# Antibody Fv variants against YunG

Target, the uncharacterized Bacillus subtilis protein YunG: MEHVKYILKQSWSRHSSSKWTEECPSCGQCGVTALVIQDHFGGTIFKTRVDESWHFYNSINGVVYDFTSEQFQAPIEYQHIPSSREEAFLDTNEEQYQHLREAFSRHMNSISEET

Starting Fv, numbered sequentially along its heavy (H:) and light (L:) chains: VH: EVQLVESGGGLVQPGRSLRLSCTASGFTFGDYFMSWVRQAPGKGLEWVAEIKAKYDGGHTEYAESVKGRFTISRDDSKSIVYLQMNSLRTEDTALYYCTRAQFVVLDDNSTTETDPEVWGKGTTVTVSS VL: DIQMTQSPSSVSASVGDRVTITCRASQSVFFQLNWYQQKPGKAPKLLIYAADFLASGVPSRFSGSGSGTDFTLTISSLQPEDFASYFCQQAFADPSTFGGGTKVEME

The two are predicted to dock like this:
Amino acid sequence: MEHVKYILKQSWSRHSSSKWTEECPSCGQCGVTALVIQDHFGGTIFKTRVDESWHFYNSINGVVYDFTSEQFQAPIEYQHIPSSREEAFLDTNEEQYQHLREAFSRHMNSISEET
Amino acid sequence: EVQLVESGGGLVQPGRSLRLSCTASGFTFGDYFMSWVRQAPGKGLEWVAEIKAKYDGGHTEYAESVKGRFTISRDDSKSIVYLQMNSLRTEDTALYYCTRAQFVVLDDNSTTETDPEVWGKGTTVTVSS
Amino acid sequence: DIQMTQSPSSVSASVGDRVTITCRASQSVFFQLNWYQQKPGKAPKLLIYAADFLASGVPSRFSGSGSGTDFTLTISSLQPEDFASYFCQQAFADPSTFGGGTKVEME
Repeated sequence: MEHVKYILKQSWSRHSSSKWTEECPSCGQCGVTALVIQDHFGGTIFKTRVDESWHFYNSINGVVYDFTSEQFQAPIEYQHIPSSREEAFLDTNEEQYQHLREAFSRHMNSISEET
Repeated sequence: EVQLVESGGGLVQPGRSLRLSCTASGFTFGDYFMSWVRQAPGKGLEWVAEIKAKYDGGHTEYAESVKGRFTISRDDSKSIVYLQMNSLRTEDTALYYCTRAQFVVLDDNSTTETDPEVWGKGTTVTVSS
Repeated sequence: DIQMTQSPSSVSASVGDRVTITCRASQSVFFQLNWYQQKPGKAPKLLIYAADFLASGVPSRFSGSGSGTDFTLTISSLQPEDFASYFCQQAFADPSTFGGGTKVEME
């Protein structure tokens, strides 16, 4: 679990979201992250309302993960509204998604092969 | 407060059918994955079947050993999970547990188990001539 | 199906001992590995989920580690109530499968 967060932090960049900064690497990354996590681990994409935007996150075998919650200043309320890949894609594009997907896969393979 | 009560077990002959029921109370039933897990006398645990929550499509999954013979279903209005067991074999002899999956939210700084996994006491199925 | 190979099948230990149980999957299950405790005549109880998270009410002397194919449950200082059987379970692929179990018994 903590290894996945570490890998994500190594994989997020300006190429996976235009809101990325060194101070907030997870900023703007929730939709693209939800897609890549579902690619590798399956499960369902959830959404919740944060201010005026939708925030996307993952449910895998009854455990709900928000890998991008560090972007928020305070705890948020999770509504667990079912969503879809189509909705999550509205927050990103094919170039950003492929970039994160490739970076995540590369870092995942690097760690798995050494242990 | 959260309780799962299995019923419907008994002694049956090979080739016959049984229907197990699991009555749930103390939680919002439709939001949870429900499963059947069995344990043969003196043996380990075997996952049998799962039915997913409504939000995840309500899909069912089965162990290969029971696929085609067993059917899991749920009635969310009555808070009951069923296991229809057809073409029973002696190797199906076991204590059958009903389980409610946990529901947990993990974020960067707050790891809490929101709703724990729950098991019933089980109902015994004996398949014998 | 993913085969879960658990070892040892039994261990004799005394109160205060450190006990380590291992579980190996026939293919990667990533982090989706659970540990259960079962006492005689009782239903199993979830101890650890997602490889290393403690279920509610589980004492901190229990810990889980590992990812991919190799996983470990550790009891840092065995207590009298910890004599029981322990099972790993992969929750990554359908069908979910359990290891064969490890009986921890009093020396």

Nothing here is measured; every structure and outcome is a prediction.

## Round 1

The H:V105T + L:F53Y variant may well bind more tightly than the starting Fv. H:Val105 rests against Val64 and Tyr78 of the target (whose residues carry no prefix). The similarly shaped H:Thr105 keeps Val64 and adds a hydrogen bond to His80, while L:Tyr53 loosens the contact with Met1. The hydrogen bond plausibly explains the gain, though neither substitution is tested alone. Both enter the parent sequence, the best design so far.

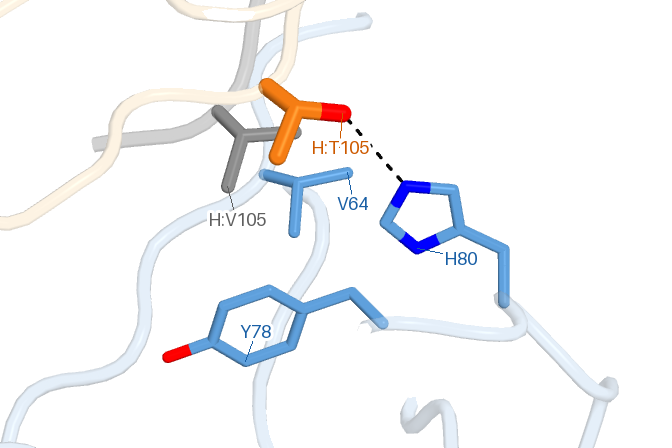
H:V105T beside Val64, Tyr78 and His80, with the old side chain gray, the new one orange and target residues blue. These views use one predicted model apiece and draw its polar contacts as dashes; the text counts only contacts that most of the models share.

## Round 2

H:D56N + H:L106V + L:Q32W + L:Y49W is predicted to weaken binding greatly. In the parent sequence, H:Asp56 hydrogen-bonds to Thr44, H:Leu106 covers Val63 and Tyr65, and framework L:Tyr49 also meets Val63. The variant cannot be placed reliably, so crowding by two tryptophans is only a guess. The set is dropped.

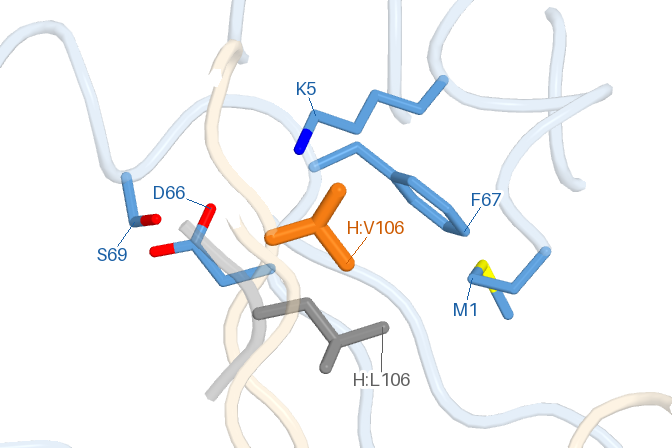
H:L106V near Met1, Asp66 and Phe67, with the old binder overlaid on the new pose.

## Round 3

The H:F103S + H:V104I + H:D107M + H:D108L variant is modelled to engage YunG far less strongly than the parent sequence. CDR-H3 gives up the ring lying against Phe46, Val64 and His80, and the carboxylate bonded to Ser69. Either loss could matter, but no trustworthy pose emerges. Nothing carries forward.

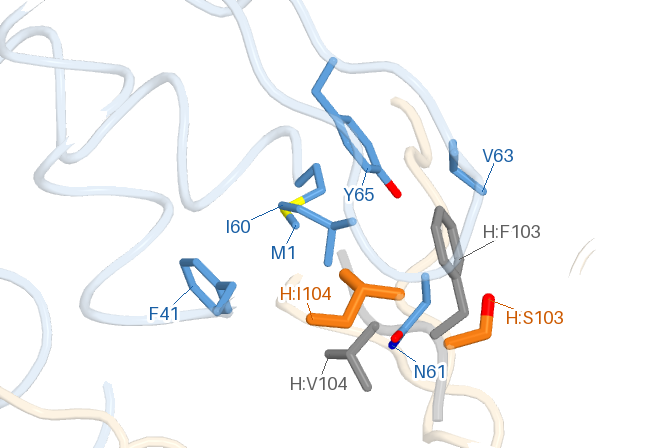
H:F103S + H:V104I near Phe41, Ile60 and Tyr65, with the old binder overlaid on the new pose.

## Round 4

For H:Q102P + L:Q32L, the computed effect on binding is unfavorable. In CDR-L1, L:Leu32 settles against Ile60, which glutamine only grazes, while H:Pro102 stays peripheral. Elsewhere, H:Phe103 leaves Phe46 and L:Tyr49 leaves Val63, but other contacts form, so the cause is unclear. The parent sequence stands.

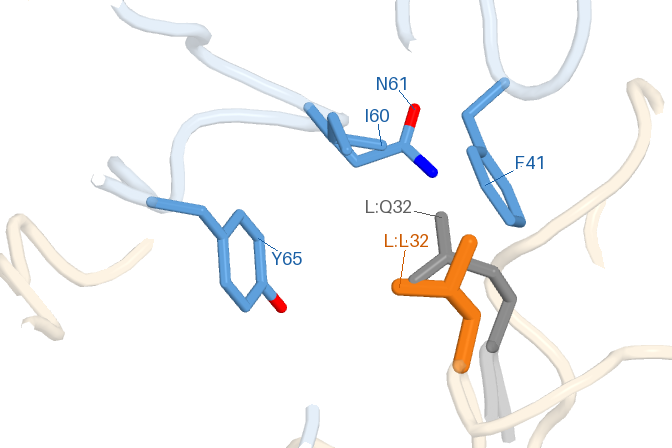
L:Q32L among Phe41, Ile60, Asn61 and Tyr65.

## Round 5

When H:F103M + L:F30Y + L:Q32V + L:Y53I enters the parent sequence, predicted binding falls sharply. L:Tyr30 preserves the contacts with Phe41 and Met108, L:Val32 reaches Phe41, and L:Ile53 only skims Met1. H:Met103 abandons Phe46, Val64 and His80, suggesting that a flexible chain replaces the flat ring poorly. All four are discarded.

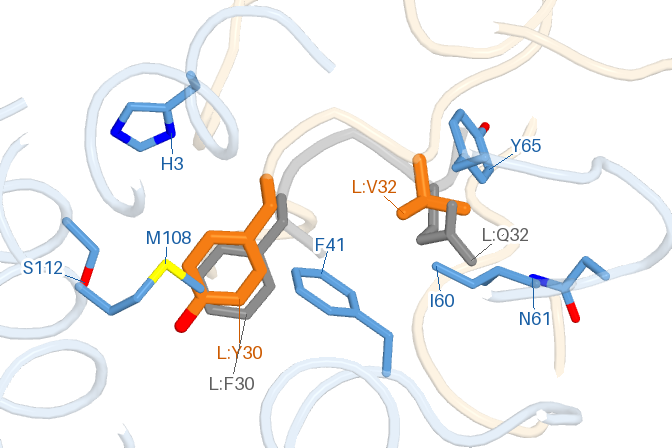
L:F30Y + L:Q32V near Phe41, Ile60, Tyr65 and Met108.

## Round 6

The H:Q102L + H:T105V variant may well bind far less tightly than the parent sequence. H:Leu102, like glutamine, merely brushes Gly62 and Val63. H:Val105 returns to Tyr78 but lacks the hydroxyl that bonds to His80. This fits a useful role for that bond, although the leucine may share the blame. Neither is kept.

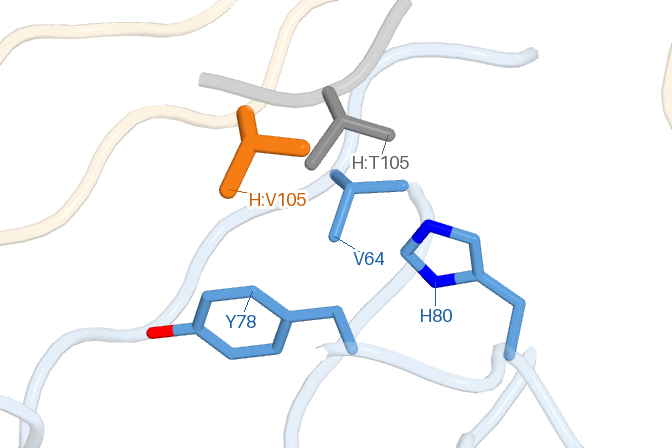
H:T105V beside Val64, Tyr78 and His80.

## Round 7

H:F33S + H:V104S + L:Q32T + L:A50V is expected to weaken binding severely. The Fv adopts a different pose: the backbone bonds from H:Val104 to Gly62 and Val64 give way to bonds from H:Ser104 to His40 and Phe41. L:Thr32 meets Arg85, and L:Val50 meets Asp39 and Arg101. These contacts apparently cannot replace the original backbone pairing, and the set is dropped.

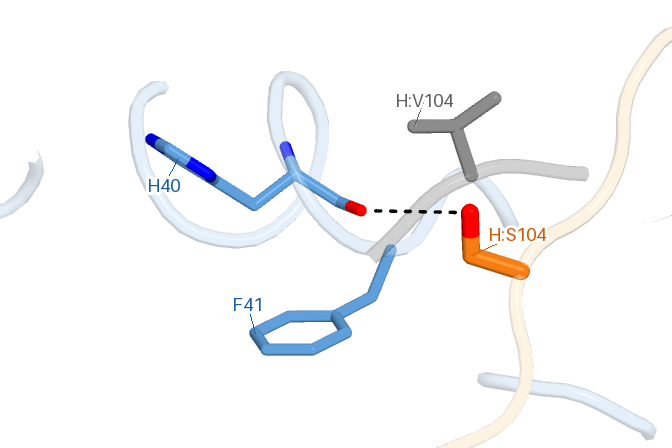
H:V104S near His40 and Phe41, with the old binder overlaid on the new pose.

## Round 8

The H:L106I + L:Q32F variant is predicted to engage YunG more strongly than the parent sequence. Where L:Gln32 makes only glancing contact, L:Phe32 nestles against Phe41, Ile60 and Tyr65, a hydrophobic patch suited to a ring. H:Ile106 retains leucine's contacts and adds Met1 and a backbone bond to Asp66, perhaps because β-branching favors an extended backbone. Either could drive the gain, and both carry forward.

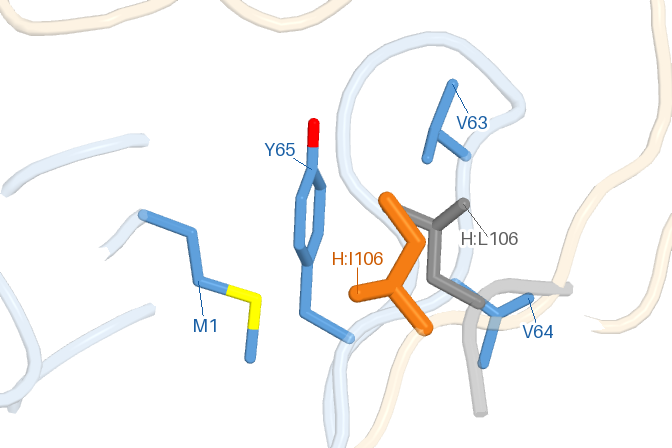
H:L106I against Met1, Val63, Val64 and Tyr65.

## Round 9

For H:Q102P + H:D107T + L:A91E + L:A93G, the computed effect on binding is about neutral. H:Thr107 stays against Ser69 and Tyr78 without aspartate's hydrogen bond to the latter. In CDR-L3, L:Glu91 keeps the bond to Asn61, which needs only its backbone. H:Pro102 and L:Gly93 make little or no contact. The parent sequence is retained.

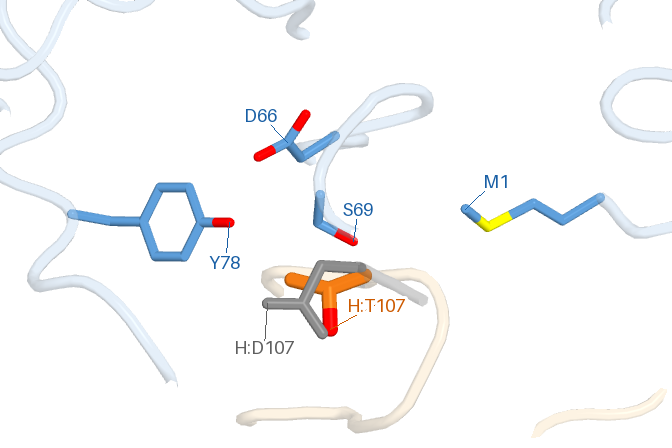
H:D107T near Met1, Asp66, Ser69 and Tyr78.

## Round 10

When H:F29L + H:D107T is introduced, predicted binding is essentially unchanged. Neither H:Phe29 nor H:Leu29, in CDR-H1, contacts the target consistently. H:Thr107 again leans on Tyr78 without a hydrogen bond, suggesting that the bond is dispensable. The pair is not adopted.

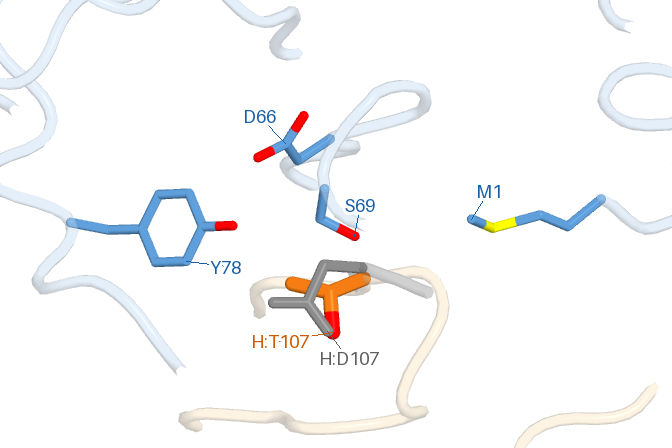
H:D107T with Ser69, Tyr78 and nearby target residues.

## Round 11

The H:F29L + H:Q102P + H:D107T + L:S96H variant may well bind slightly more tightly than the parent sequence. H:Thr107 holds Ser69 and Tyr78, H:Pro102 grazes Gly62, and H:Leu29 and L:His96, like their predecessors, have no lasting target contact. The contacts do not explain this small gain. All four join the parent sequence.

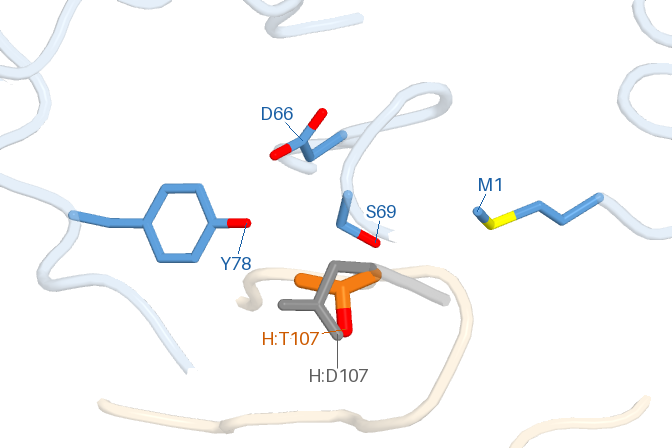
H:D107T alongside Met1, Asp66, Ser69 and Tyr78.

## Round 12

H:F33L + H:D56E is predicted to weaken binding greatly. In CDR-H1, H:Phe33 spans Asn61 and Gly62, whereas H:Leu33 reaches only Asn61. In CDR-H2, H:Glu56 touches Thr44 as aspartate does. Reduced coverage or the longer acid may be costly, but the modest contact changes hardly account for so large a drop. Both are discarded.

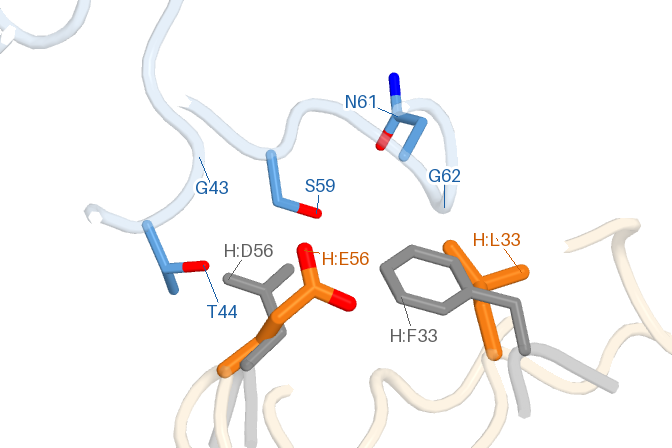
H:F33L + H:D56E near Thr44, Asn61 and Gly62.

## Round 13

The H:P102L + H:I106S variant is modelled to engage YunG far less strongly than the parent sequence. H:Ile106 covers Met1, Val63 and Tyr65 and pairs with the backbone of Val64 and Asp66. Small, polar H:Ser106 loses all of this and only brushes His80, while H:Leu102 remains marginal. Losing the hydrophobic anchor is the likelier cause, and neither substitution is kept.

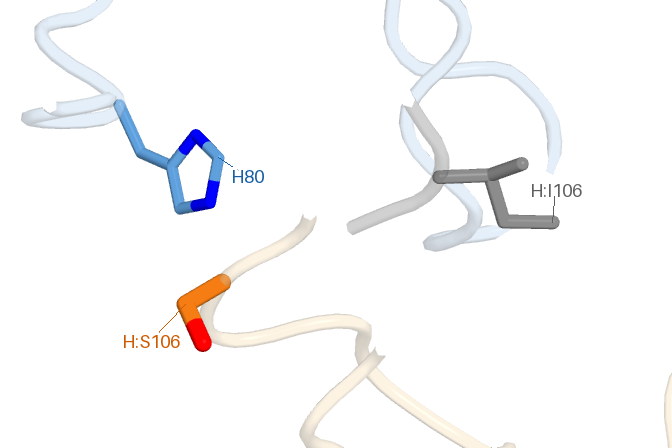
H:I106S near His80, with the old binder overlaid on the new pose.

## Round 14

For H:F33L + H:D108V, the computed effect on binding is strongly unfavorable. H:Asp108, though close to the like-charged Glu70, forms a salt bridge with Lys5 and hydrogen bonds to Ser69 and the Glu70 backbone. H:Val108 contacts Lys5, Phe67 and Glu70 but can hydrogen-bond only through its backbone. That polar loss may compound the removal of the H:Phe33 ring. The parent sequence stands.

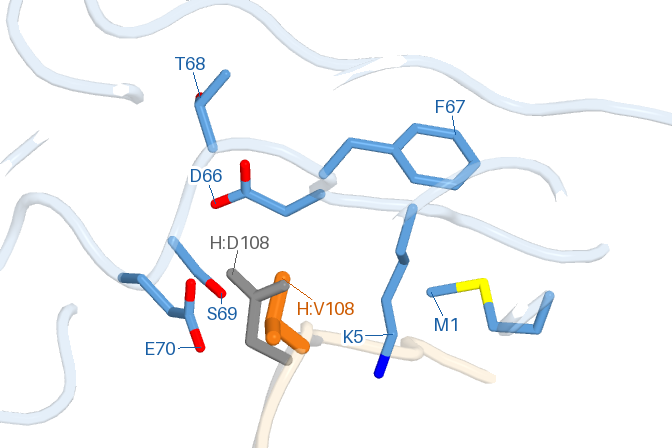
H:D108V among Lys5, Phe67, Ser69 and Glu70.

## Round 15

When H:F103L + H:D108V is introduced, predicted binding is weakened. H:Leu103 keeps His80 but loses Val64, and H:Val108 again forfeits the Lys5 salt bridge. Both losses plausibly contribute, and the pair is dropped.

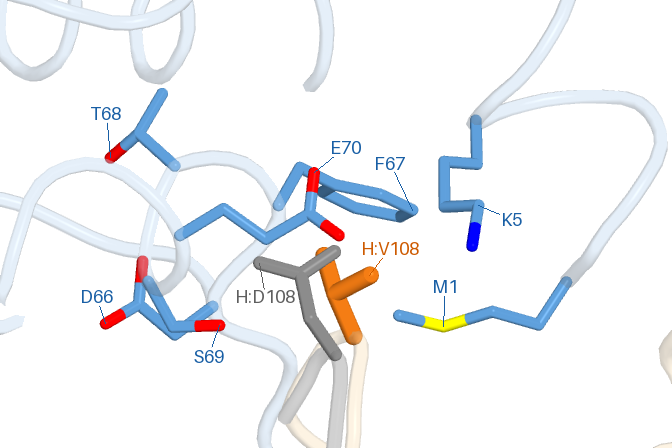
H:D108V near Lys5 and the target stretch from Asp66 to Glu70.

## Round 16

The H:Y32H + H:F33L + H:D108P + L:A91M variant may well bind about as tightly as the parent sequence. H:Pro108 merely rests on Ser69, H:Leu33 loses Gly62, and H:His32 makes no stable contact. L:Met91 adds packing against Asn61, which also gains a hydrogen bond from H:Lys52. These additions, or proline's rigidity, may compensate, so neither H:Phe33 nor the salt bridge appears indispensable. The parent sequence is retained.

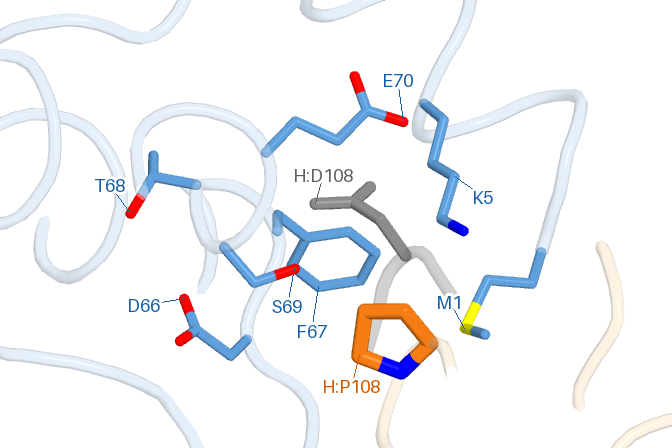
H:D108P near Lys5, Ser69 and Glu70.

## Final design

The best design comes from round 11 and is predicted to bind far better than the start, with a confidently modelled interface. It carries H:F29L + H:Q102P + H:V105T + H:L106I + H:D107T + L:Q32F + L:F53Y + L:S96H.

Final Fv: VH: EVQLVESGGGLVQPGRSLRLSCTASGFTLGDYFMSWVRQAPGKGLEWVAEIKAKYDGGHTEYAESVKGRFTISRDDSKSIVYLQMNSLRTEDTALYYCTRAPFVTITDNSTTETDPEVWGKGTTVTVSS VL: DIQMTQSPSSVSASVGDRVTITCRASQSVFFFLNWYQQKPGKAPKLLIYAADYLASGVPSRFSGSGSGTDFTLTISSLQPEDFASYFCQQAFADPHTFGGGTKVEME

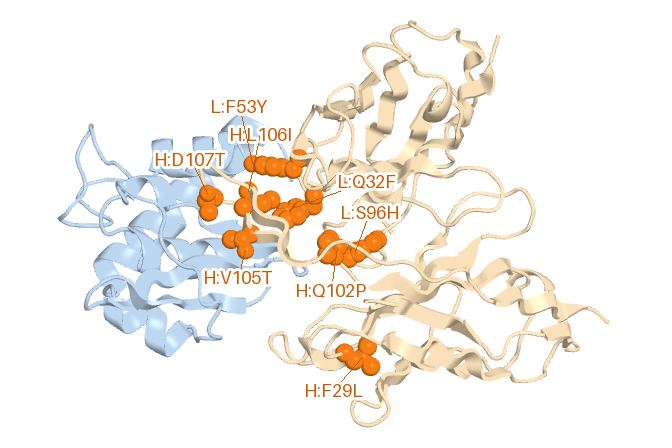
The final complex, with the target pale blue, the binder pale orange and side chains that differ from the start as orange spheres.

## What YunG wants from a binder

The predictions favor a CDR-H3 whose backbone pairs with Val64 and Asp66 through H:Val104 and H:Ile106. Because substitutions always come in groups, side-chain preferences are inferences: a ring at H:103 against Val64 and His80, a small hydroxyl-bearing residue at H:105 for His80, and isoleucine at H:106 over Met1, Val63 and Tyr65. Aspartate at H:108 suits Lys5 and Ser69, though proline is tolerated in one combination, and H:107 accepts aspartate or threonine.

On the light chain, the favored design spreads L:Phe30, L:Phe31 and L:Phe32 across the hydrophobic surface around Phe41, Ile60 and Tyr65. Tryptophan, leucine, valine and threonine at L:32 appear only in losing combinations.

The predictions also argue against sets that remove the H:103 ring, put serine at H:104 or H:106, replace H:Asp56, or introduce leucine at H:102 or valine at H:108.